Mutating an antibody Fv against a Bacillota cupin

The target is a cupin from Bacillota, possibly a single domain of the protein: MSIEPEVTIARKKDGLRLTSSNDVFVVEPLFQTHGSMEFYRGYIQPLGQYFSEAHQHGVIEYVTVMAGRLTVEVDGNTYHLDEHDSIRFRADRSHKYVNPSETLTILHFVISYNNR

The starting Fv, numbered sequentially along its heavy (H:) and light (L:) chains, is: VH: DVQLQESGPSLVKPSQTLSLTCSVTGDSYSPPRSSWIRKFPGNRLEYMGYVNHHGLTAYNPSLKSRISITRDTSKNQYYLDLNSVTTEDTATYYCANNNFDYWGQGTLVTVSA VL: DIVLTQSPATLSVTPGNSVSLSCRASQSVDDKLHWYQQKSHESPRLLIKYASTLESGIPSRFRGRGRGTRFRLSINSVETEDFGMYFCQQDRGSPLTFGGGTKLEIK

The two are predicted to dock like this:
Amino acid sequence: MSIEPEVTIARKKDGLRLTSSNDVFVVEPLFQTHGSMEFYRGYIQPLGQYFSEAHQHGVIEYVTVMAGRLTVEVDGNTYHLDEHDSIRFRADRSHKYVNPSETLTILHFVISYNNR
Amino acid sequence: DVQLQESGPSLVKPSQTLSLTCSVTGDSYSPPRSSWIRKFPGNRLEYMGYVNHHGLTAYNPSLKSRISITRDTSKNQYYLDLNSVTTEDTATYYCANNNFDYWGQGTLVTVSA
Amino acid sequence: DIVLTQSPATLSVTPGNSVSLSCRASQSVDDKLHWYQQKSHESPRLLIKYASTLESGIPSRFRGRGRGTRFRLSINSVETEDFGMYFCQQDRGSPLTFGGGTKLEIK
Repeated sequence: MSIEPEVTIARKKDGLRLTSSNDVFVVEPLFQTHGSMEFYRGYIQPLGQYFSEAHQHGVIEYVTVMAGRLTVEVDGNTYHLDEHDSIRFRADRSHKYVNPSETLTILHFVISYNNR
Repeated sequence: DVQLQESGPSLVKPSQTLSLTCSVTGDSYSPPRSSWIRKFPGNRLEYMGYVNHHGLTAYNPSLKSRISITRDTSKNQYYLDLNSVTTEDTATYYCANNNFDYWGQGTLVTVSA
Repeated sequence: DIVLTQSPATLSVTPGNSVSLSCRASQSVDDKLHWYQQKSHESPRLLIKYASTLESGIPSRFRGRGRGTRFRLSINSVETEDFGMYFCQQDRGSPLTFGGGTKLEIK
């Protein structure tokens, strides 16, 4: 078994990038705790949209807007977030991210798995 | 514990698309992420790519124009499509979790006319 | 790509003796170097992660060392079940790459 160091640093230049097929939504993994949570930096192109299928049952998503604006659509409702706003929602259902502005949206988001 | 199993055709003709399925069972609280790796004749291993829980992908640049990795969350299955195959794509294909501590048994795919 | 060069390509050993396998990276991978064993007709099996951390269930006769560009896997008192292929793998750089392998065979 492995014991992770008590302190780790995610350097911008060392990061992996994951992309949507249309390149609108890009994420950089920052930290992943085995079986528990994943932490990402995300980017949504100006006026871009990304539809996400439901995650596994019990998954919760936390999103903070680090730059720009974000609109989240989930459970038939629409939530508008300004810079530095945060949202928490159950991600075991489909949801959509929208950048409503003509500037890049930058997000931090956490995916939490152990939330029955 | 997580169990992975590859399935799909063992023979594919040149210029066709190689399509494989990785079925994942076991610990239902683990993130549904899968990587694809292949082993060529002569024992060379090549990382092909992976897909995360959002359906976002990272691919080996050598395969970028030909590879597609997708998933079906309801079936806990991951799919590999490799387009326009040649005999150079003959290999044993494995799926594995992101930490590479769980691997499928592998499936040999031969590309031949 | 970060190239991992493993040596020797083949290593013949009598059971009971000890061996050391080498993996050299074309550029520093810090401690992000992992070792796998693959026996005939089996899938790869993770042995060592982060250069020196033994995976759960792996016998203590296996030991990993190294940092940067030079790494070694040691097997003290080789047993008959240890024969097979050994691969190193790095995940410091993208894409992830594997070494060419060392075949450990009976002398």

All structures here are computer models, and every effect on binding is predicted from them rather than measured.

1. What does H:G55T/N99Y do to the starting design, where neither H:Gly55 in CDR-H2 nor H:Asn99 in CDR-H3 has a reliably modelled contact? The mutant ranks worse, so the start remains the running best. Both side chains grow, but the Fv finds no definite position on the target, and the loss cannot be traced to either.

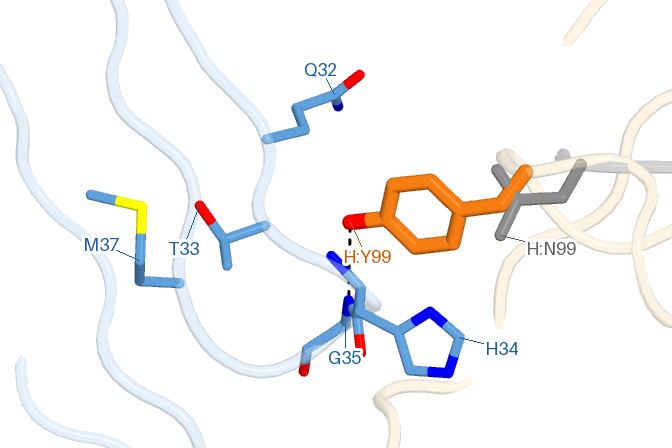
H:N99Y near target Gln32, Thr33 and His34, with the old side chain gray, the new one orange and target residues blue, as in all close-ups. Dashes in these pictures mark polar contacts in a single prediction; the text follows the consensus of the predictions, so the two can differ.

2. H:Pro32 in CDR-H1 has no established partner on the target; how does H:P32N fare? It brings a predicted loss. Docking remains uncertain, so contacts offer no explanation, though removing proline may loosen the loop.

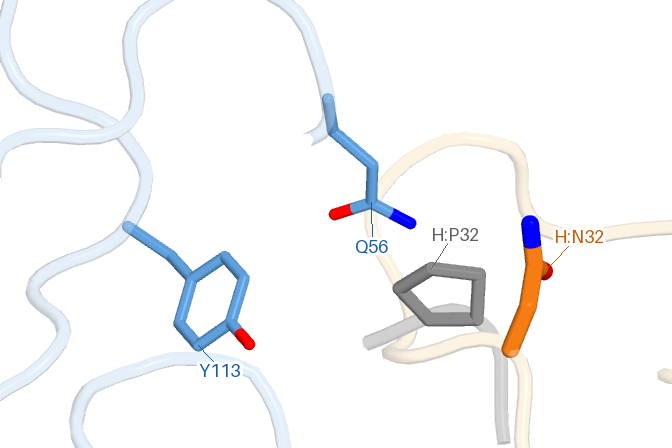
H:P32N with target Gln56 and Tyr113.

3. What follows from H:H54D, which replaces a CDR-H2 histidine whose contacts are unresolved? This mutant ranks worse. A ring gives way to a short acidic side chain, but with the complex still ill defined, the cause is unclear.

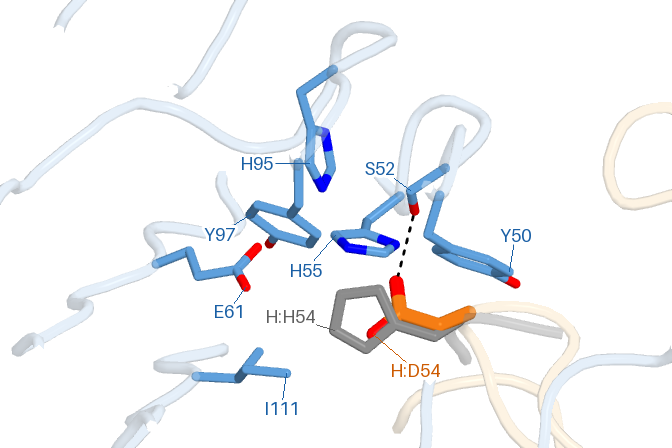
H:H54D among target Tyr50, His55, Glu61 and Tyr97.

4. Does L:S56K matter, at a CDR-L2 serine with no dependable contact? The ranking is essentially unchanged. The added positive charge does not settle the Fv on the target, and the mutation is not kept.

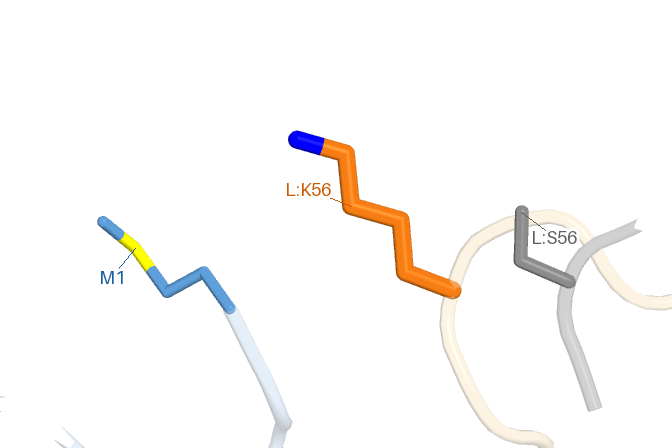
L:S56K beside target Met1.

5. Neither H:Tyr29 in CDR-H1 nor H:Ala58 in CDR-H2 has a known partner; what comes of H:Y29T/A58S? The result is a predicted loss. The pair removes an aromatic ring and introduces small hydroxyl-bearing side chains, but no trustworthy interface emerges to show which change matters.

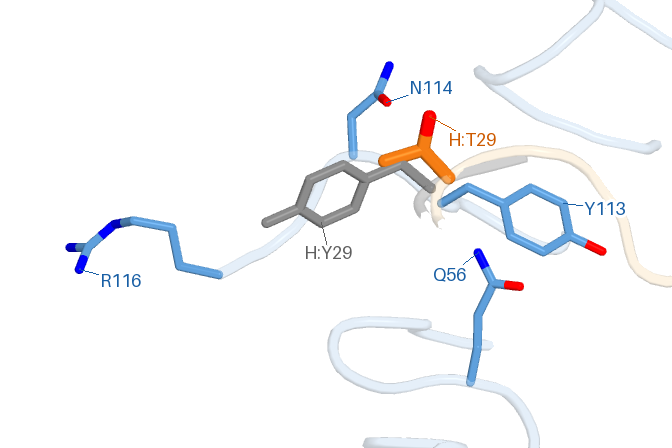
H:Y29T with target Gln56, Tyr113, Asn114 and Arg116.

6. How does H:S30Y with L:L54D compare, given that the contacts of the CDR-H1 serine and CDR-L2 leucine are undetermined? It ranks about level with the running best and is set aside. The model still cannot place the Fv, so neither the new ring nor the new charge has an identifiable role.

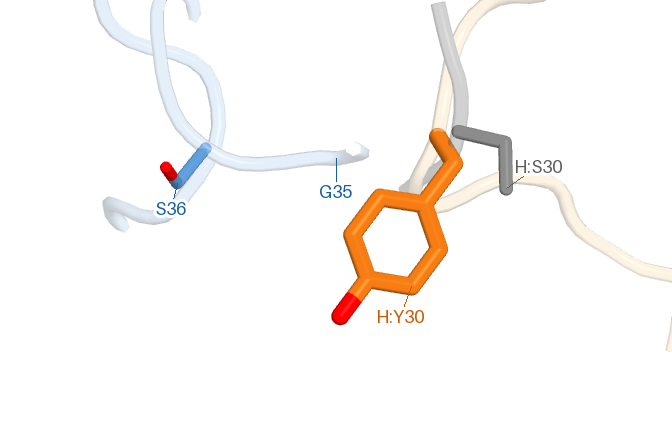
H:S30Y near target Gly35 and Ser36.

7. What is the effect of H:T57I, at a CDR-H2 threonine without a defined contact? The mutant ranks worse. Trading a hydroxyl for more hydrocarbon leaves the binding mode unresolved and the loss unexplained.

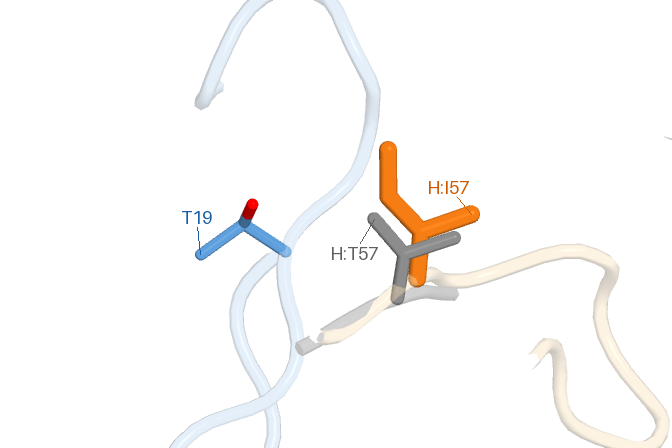
H:T57I next to target Thr19.

8. In CDR-H2, H:His53 and H:Ala58 have no firmly placed contacts; what does H:H53Y/A58S do? It gives a large predicted gain and becomes the running best. The Fv now docks convincingly. H:Tyr53 hydrogen-bonds to target His55 and Glu61 and lies against both, along with Val59 and Ile111, while H:Ser58 rests on target Leu18. Tyrosine plausibly suits this mixed site by pairing a broad ring with a polar tip. It seems the likelier contributor, since H:A58S also appeared in the lower-ranking mutant 5, but neither mutation is tested alone.

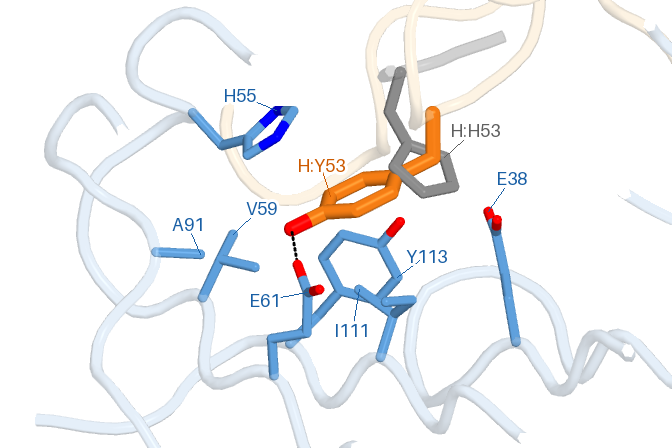
H:H53Y among target His55, Val59, Glu61 and Ile111.

9. H:Ser34 in CDR-H1 makes no lasting contact with the target; how does H:S34L fare? It ranks better and is carried forward. H:Leu34 makes no lasting contact either, but the Fv shifts. H:Ser30 now meets target Gln56, H:Arg33 meets Gln32 and H:His54 meets Tyr97. Meanwhile H:Ser28 loses a backbone hydrogen bond to target Gln56, H:Tyr29 leaves Asn114 and H:Pro31 leaves Tyr113. The benefit is probably indirect, with leucine altering how the loops are supported.

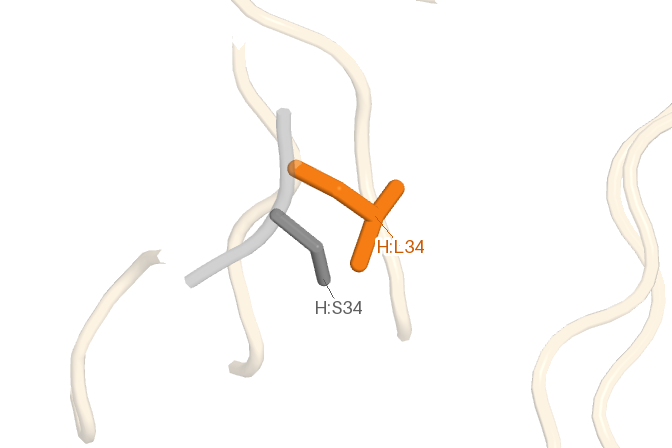
H:S34L, with no target residue near enough to draw.

10. What happens with H:L56M plus L:Y50R, when H:Leu56 in CDR-H2 nestles against target Leu18, Ser20, Phe25, Val27 and Tyr50, and L:Tyr50 in CDR-L2 only grazes Glu4? A large predicted loss follows, and the docking becomes unreliable. Flexible methionine may fit the largely hydrophobic patch less well than branched leucine, although the arginine could also be responsible.

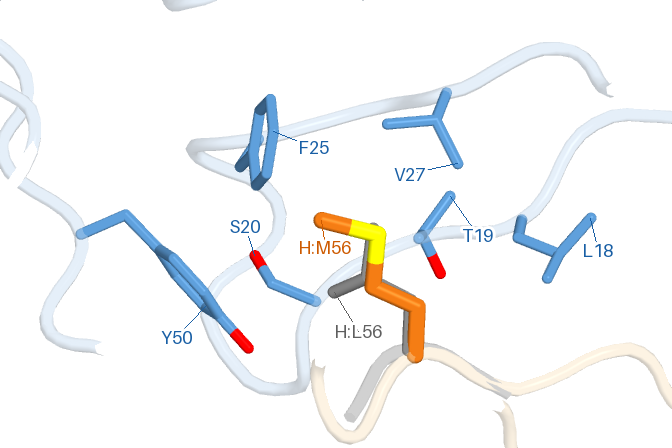
H:L56M with target Leu18, Ser20, Phe25, Val27 and Tyr50.

11. H:Tyr53 contacts target His55, Val59, Ile111 and Tyr113 and hydrogen-bonds to Glu61, while H:Asn98 in CDR-H3 brushes Thr33 and Gly35; what does H:Y53H/N98F do? The mutant ranks far worse, and the Fv moves. H:His53 touches target Tyr40, His55 and Ile111, with a hydrogen bond to Glu38 and a backbone one to His55; H:Phe98 reaches Leu16. H:His54 picks up target His55 and hydrogen bonds to Glu61 and Tyr97 but leaves Val27 and Tyr40, and H:Thr73 comes away from Glu53. The smaller ring at H:53 may fill its site poorly, though the phenylalanine's share is unknown.

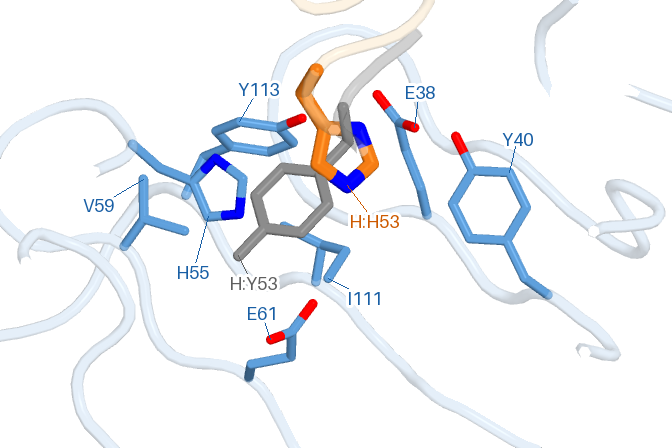
H:Y53H with target Glu38, Tyr40, His55 and Glu61.

12. How does H:R33H/N99D compare, given that H:Arg33 lies on target Gln32 and forms a salt bridge with Glu38, while H:Asn99 rests against target His34? It produces a large predicted loss. H:His33 touches and hydrogen-bonds to target Glu38, and H:Asp99 does the same with His34. H:His54 again trades target Val27 and Tyr40 for hydrogen bonds to Glu61 and Tyr97, H:Leu56 gains Thr19, and H:Ser30 loses Gln56. The new hydrogen bonds apparently cannot make up for the lost salt bridge and packing, but the two mutations are not separated.

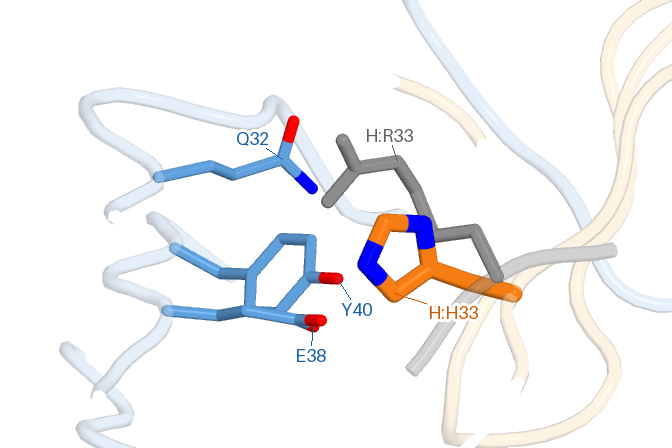
H:R33H with target Gln32, Glu38 and Tyr40.

13. H:Asn52 in CDR-H2 leans on target Leu18, and H:Tyr53 occupies the site around His55, Glu61 and Ile111; what comes of H:N52P/Y53I? The pair ranks far worse, with no credible docking left. Isoleucine cannot hydrogen-bond to target Glu61 through its side chain, and proline may distort the loop; either could account for the result.

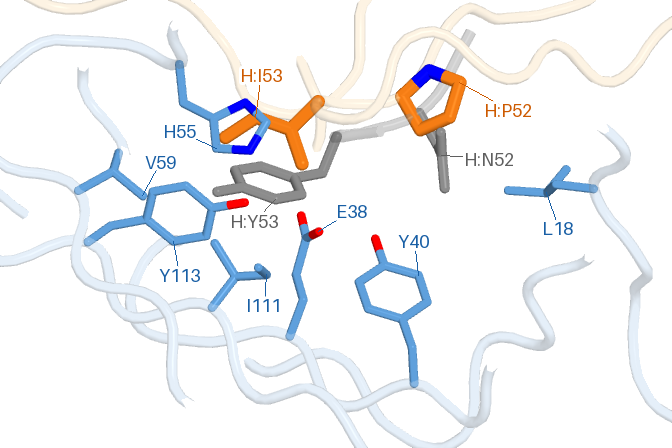
H:N52P/Y53I with target Leu18, His55, Val59 and Ile111.

14. What does H:G55R/N98T do, where H:Gly55 skims target Tyr50 and H:Asn98 lightly touches Thr33 and Gly35? The predicted loss is large, and the Fv no longer takes up a definite position. Glycine may allow a tight turn or a close approach that arginine prevents. However, both mutants that replace it carry a second mutation, so this remains an inference.

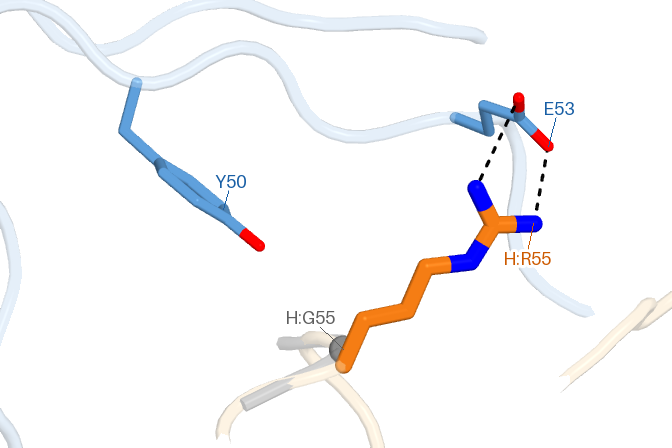
H:G55R near target Tyr50 and Glu53.

15. How does H:L56P fare, replacing the leucine that covers target Leu18, Ser20, Phe25, Val27 and Tyr50? It ranks far worse, and the modelled complex becomes uncertain. Proline has less reach and restricts the backbone, so it probably both uncovers the patch and strains CDR-H2. Here the loss belongs to this position alone.

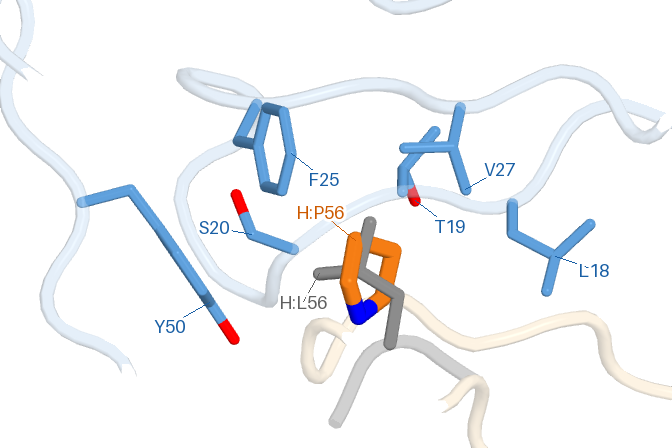
H:L56P with target Leu18, Phe25, Val27 and Tyr50.

16. H:His54 sits among target Phe25, Val27, Tyr40, Tyr97 and Phe109, with a backbone hydrogen bond to Tyr50; what is the effect of H:H54K? The outcome is a large predicted loss, without any dependable binding mode. This mostly aromatic pocket probably disfavors a buried charge and the absence of a ring, which would also fit the earlier result with aspartate.

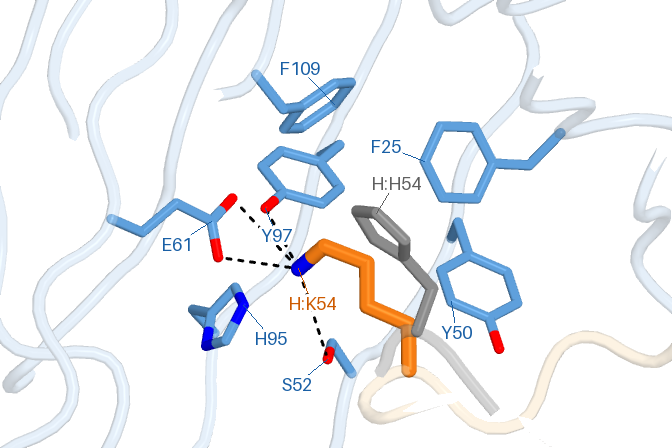
H:H54K with target Phe25, Tyr50, Tyr97 and Phe109.

17. Does L:T53G matter, at a CDR-L2 threonine that just reaches target Ile3? The mutant ranks about the same and is not retained. Glycine keeps no persistent contact, suggesting that this glancing touch contributes little.

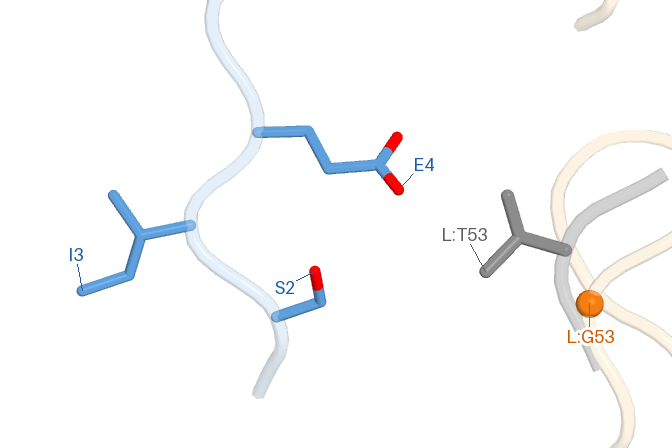
L:T53G beside target Ser2, Ile3 and Glu4.

18. What does H:H54F do to the histidine's site, lined by target Phe25, Val27, Tyr40, Tyr97 and Phe109? It yields a predicted gain and becomes the running best. H:Phe54 keeps those neighbors and the backbone hydrogen bond to target Tyr50. Elsewhere, H:Ser30 gains a backbone hydrogen bond to target Asn115, H:Pro32 meets Glu38, and framework H:Asn76 meets Gln56. A larger, nonpolar ring likely matches the pocket better than histidine, and much better than a charged side chain.

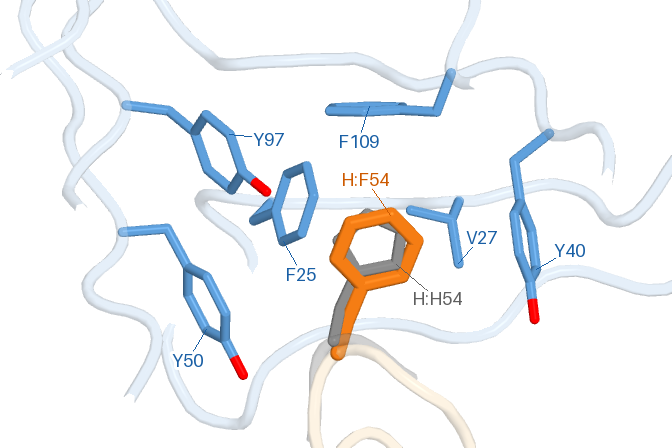
H:H54F among target Phe25, Val27, Tyr40, Tyr50, Tyr97 and Phe109.

The best design overall carries H:S34L/H53Y/H54F/A58S, ranks far better than the start and has a confidently modelled interface: VH: DVQLQESGPSLVKPSQTLSLTCSVTGDSYSPPRLSWIRKFPGNRLEYMGYVNYFGLTSYNPSLKSRISITRDTSKNQYYLDLNSVTTEDTATYYCANNNFDYWGQGTLVTVSA VL: DIVLTQSPATLSVTPGNSVSLSCRASQSVDDKLHWYQQKSHESPRLLIKYASTLESGIPSRFRGRGRGTRFRLSINSVETEDFGMYFCQQDRGSPLTFGGGTKLEIK

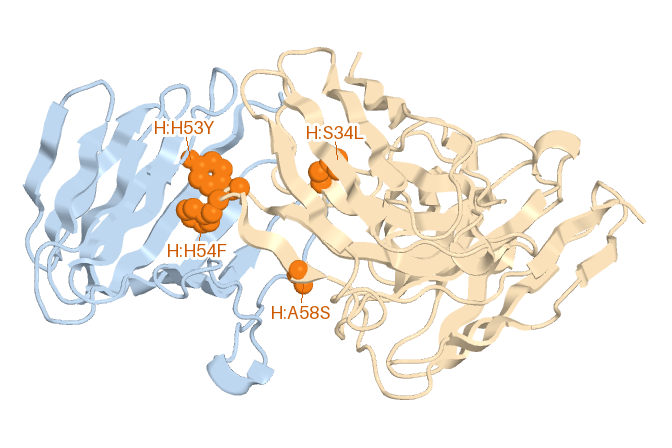
The final complex, with the target pale blue, the binder pale orange and side chains that differ from the start as orange spheres.

Against this target, the predictions favor an interface centered on CDR-H2. They favor tyrosine at H:53, combining packing on target His55, Val59, Ile111 and Tyr113 with a hydrogen bond to Glu61. H:54 does best with a nonpolar aromatic ring in the pocket around target Phe25, Tyr40 and Phe109, and H:56 with leucine over Leu18, Phe25 and Val27. H:Tyr50, H:Asn52 and H:Ser58 also gather on target Leu18.

Around this core, the models favor leucine at H:34 for indirect support and, less certainly, arginine at H:33 opposite target Glu38. H:Asn99 holds target His34, and framework H:Thr73 hydrogen-bonds to Glu53, Ala54 and Gln56. The light chain reaches only the target's N-terminal end.

The clearest things to avoid are a charge at H:54 and proline at H:56. On the weaker evidence of paired mutations, the predictions also discourage replacing H:Tyr53 with histidine or isoleucine, or enlarging H:Gly55.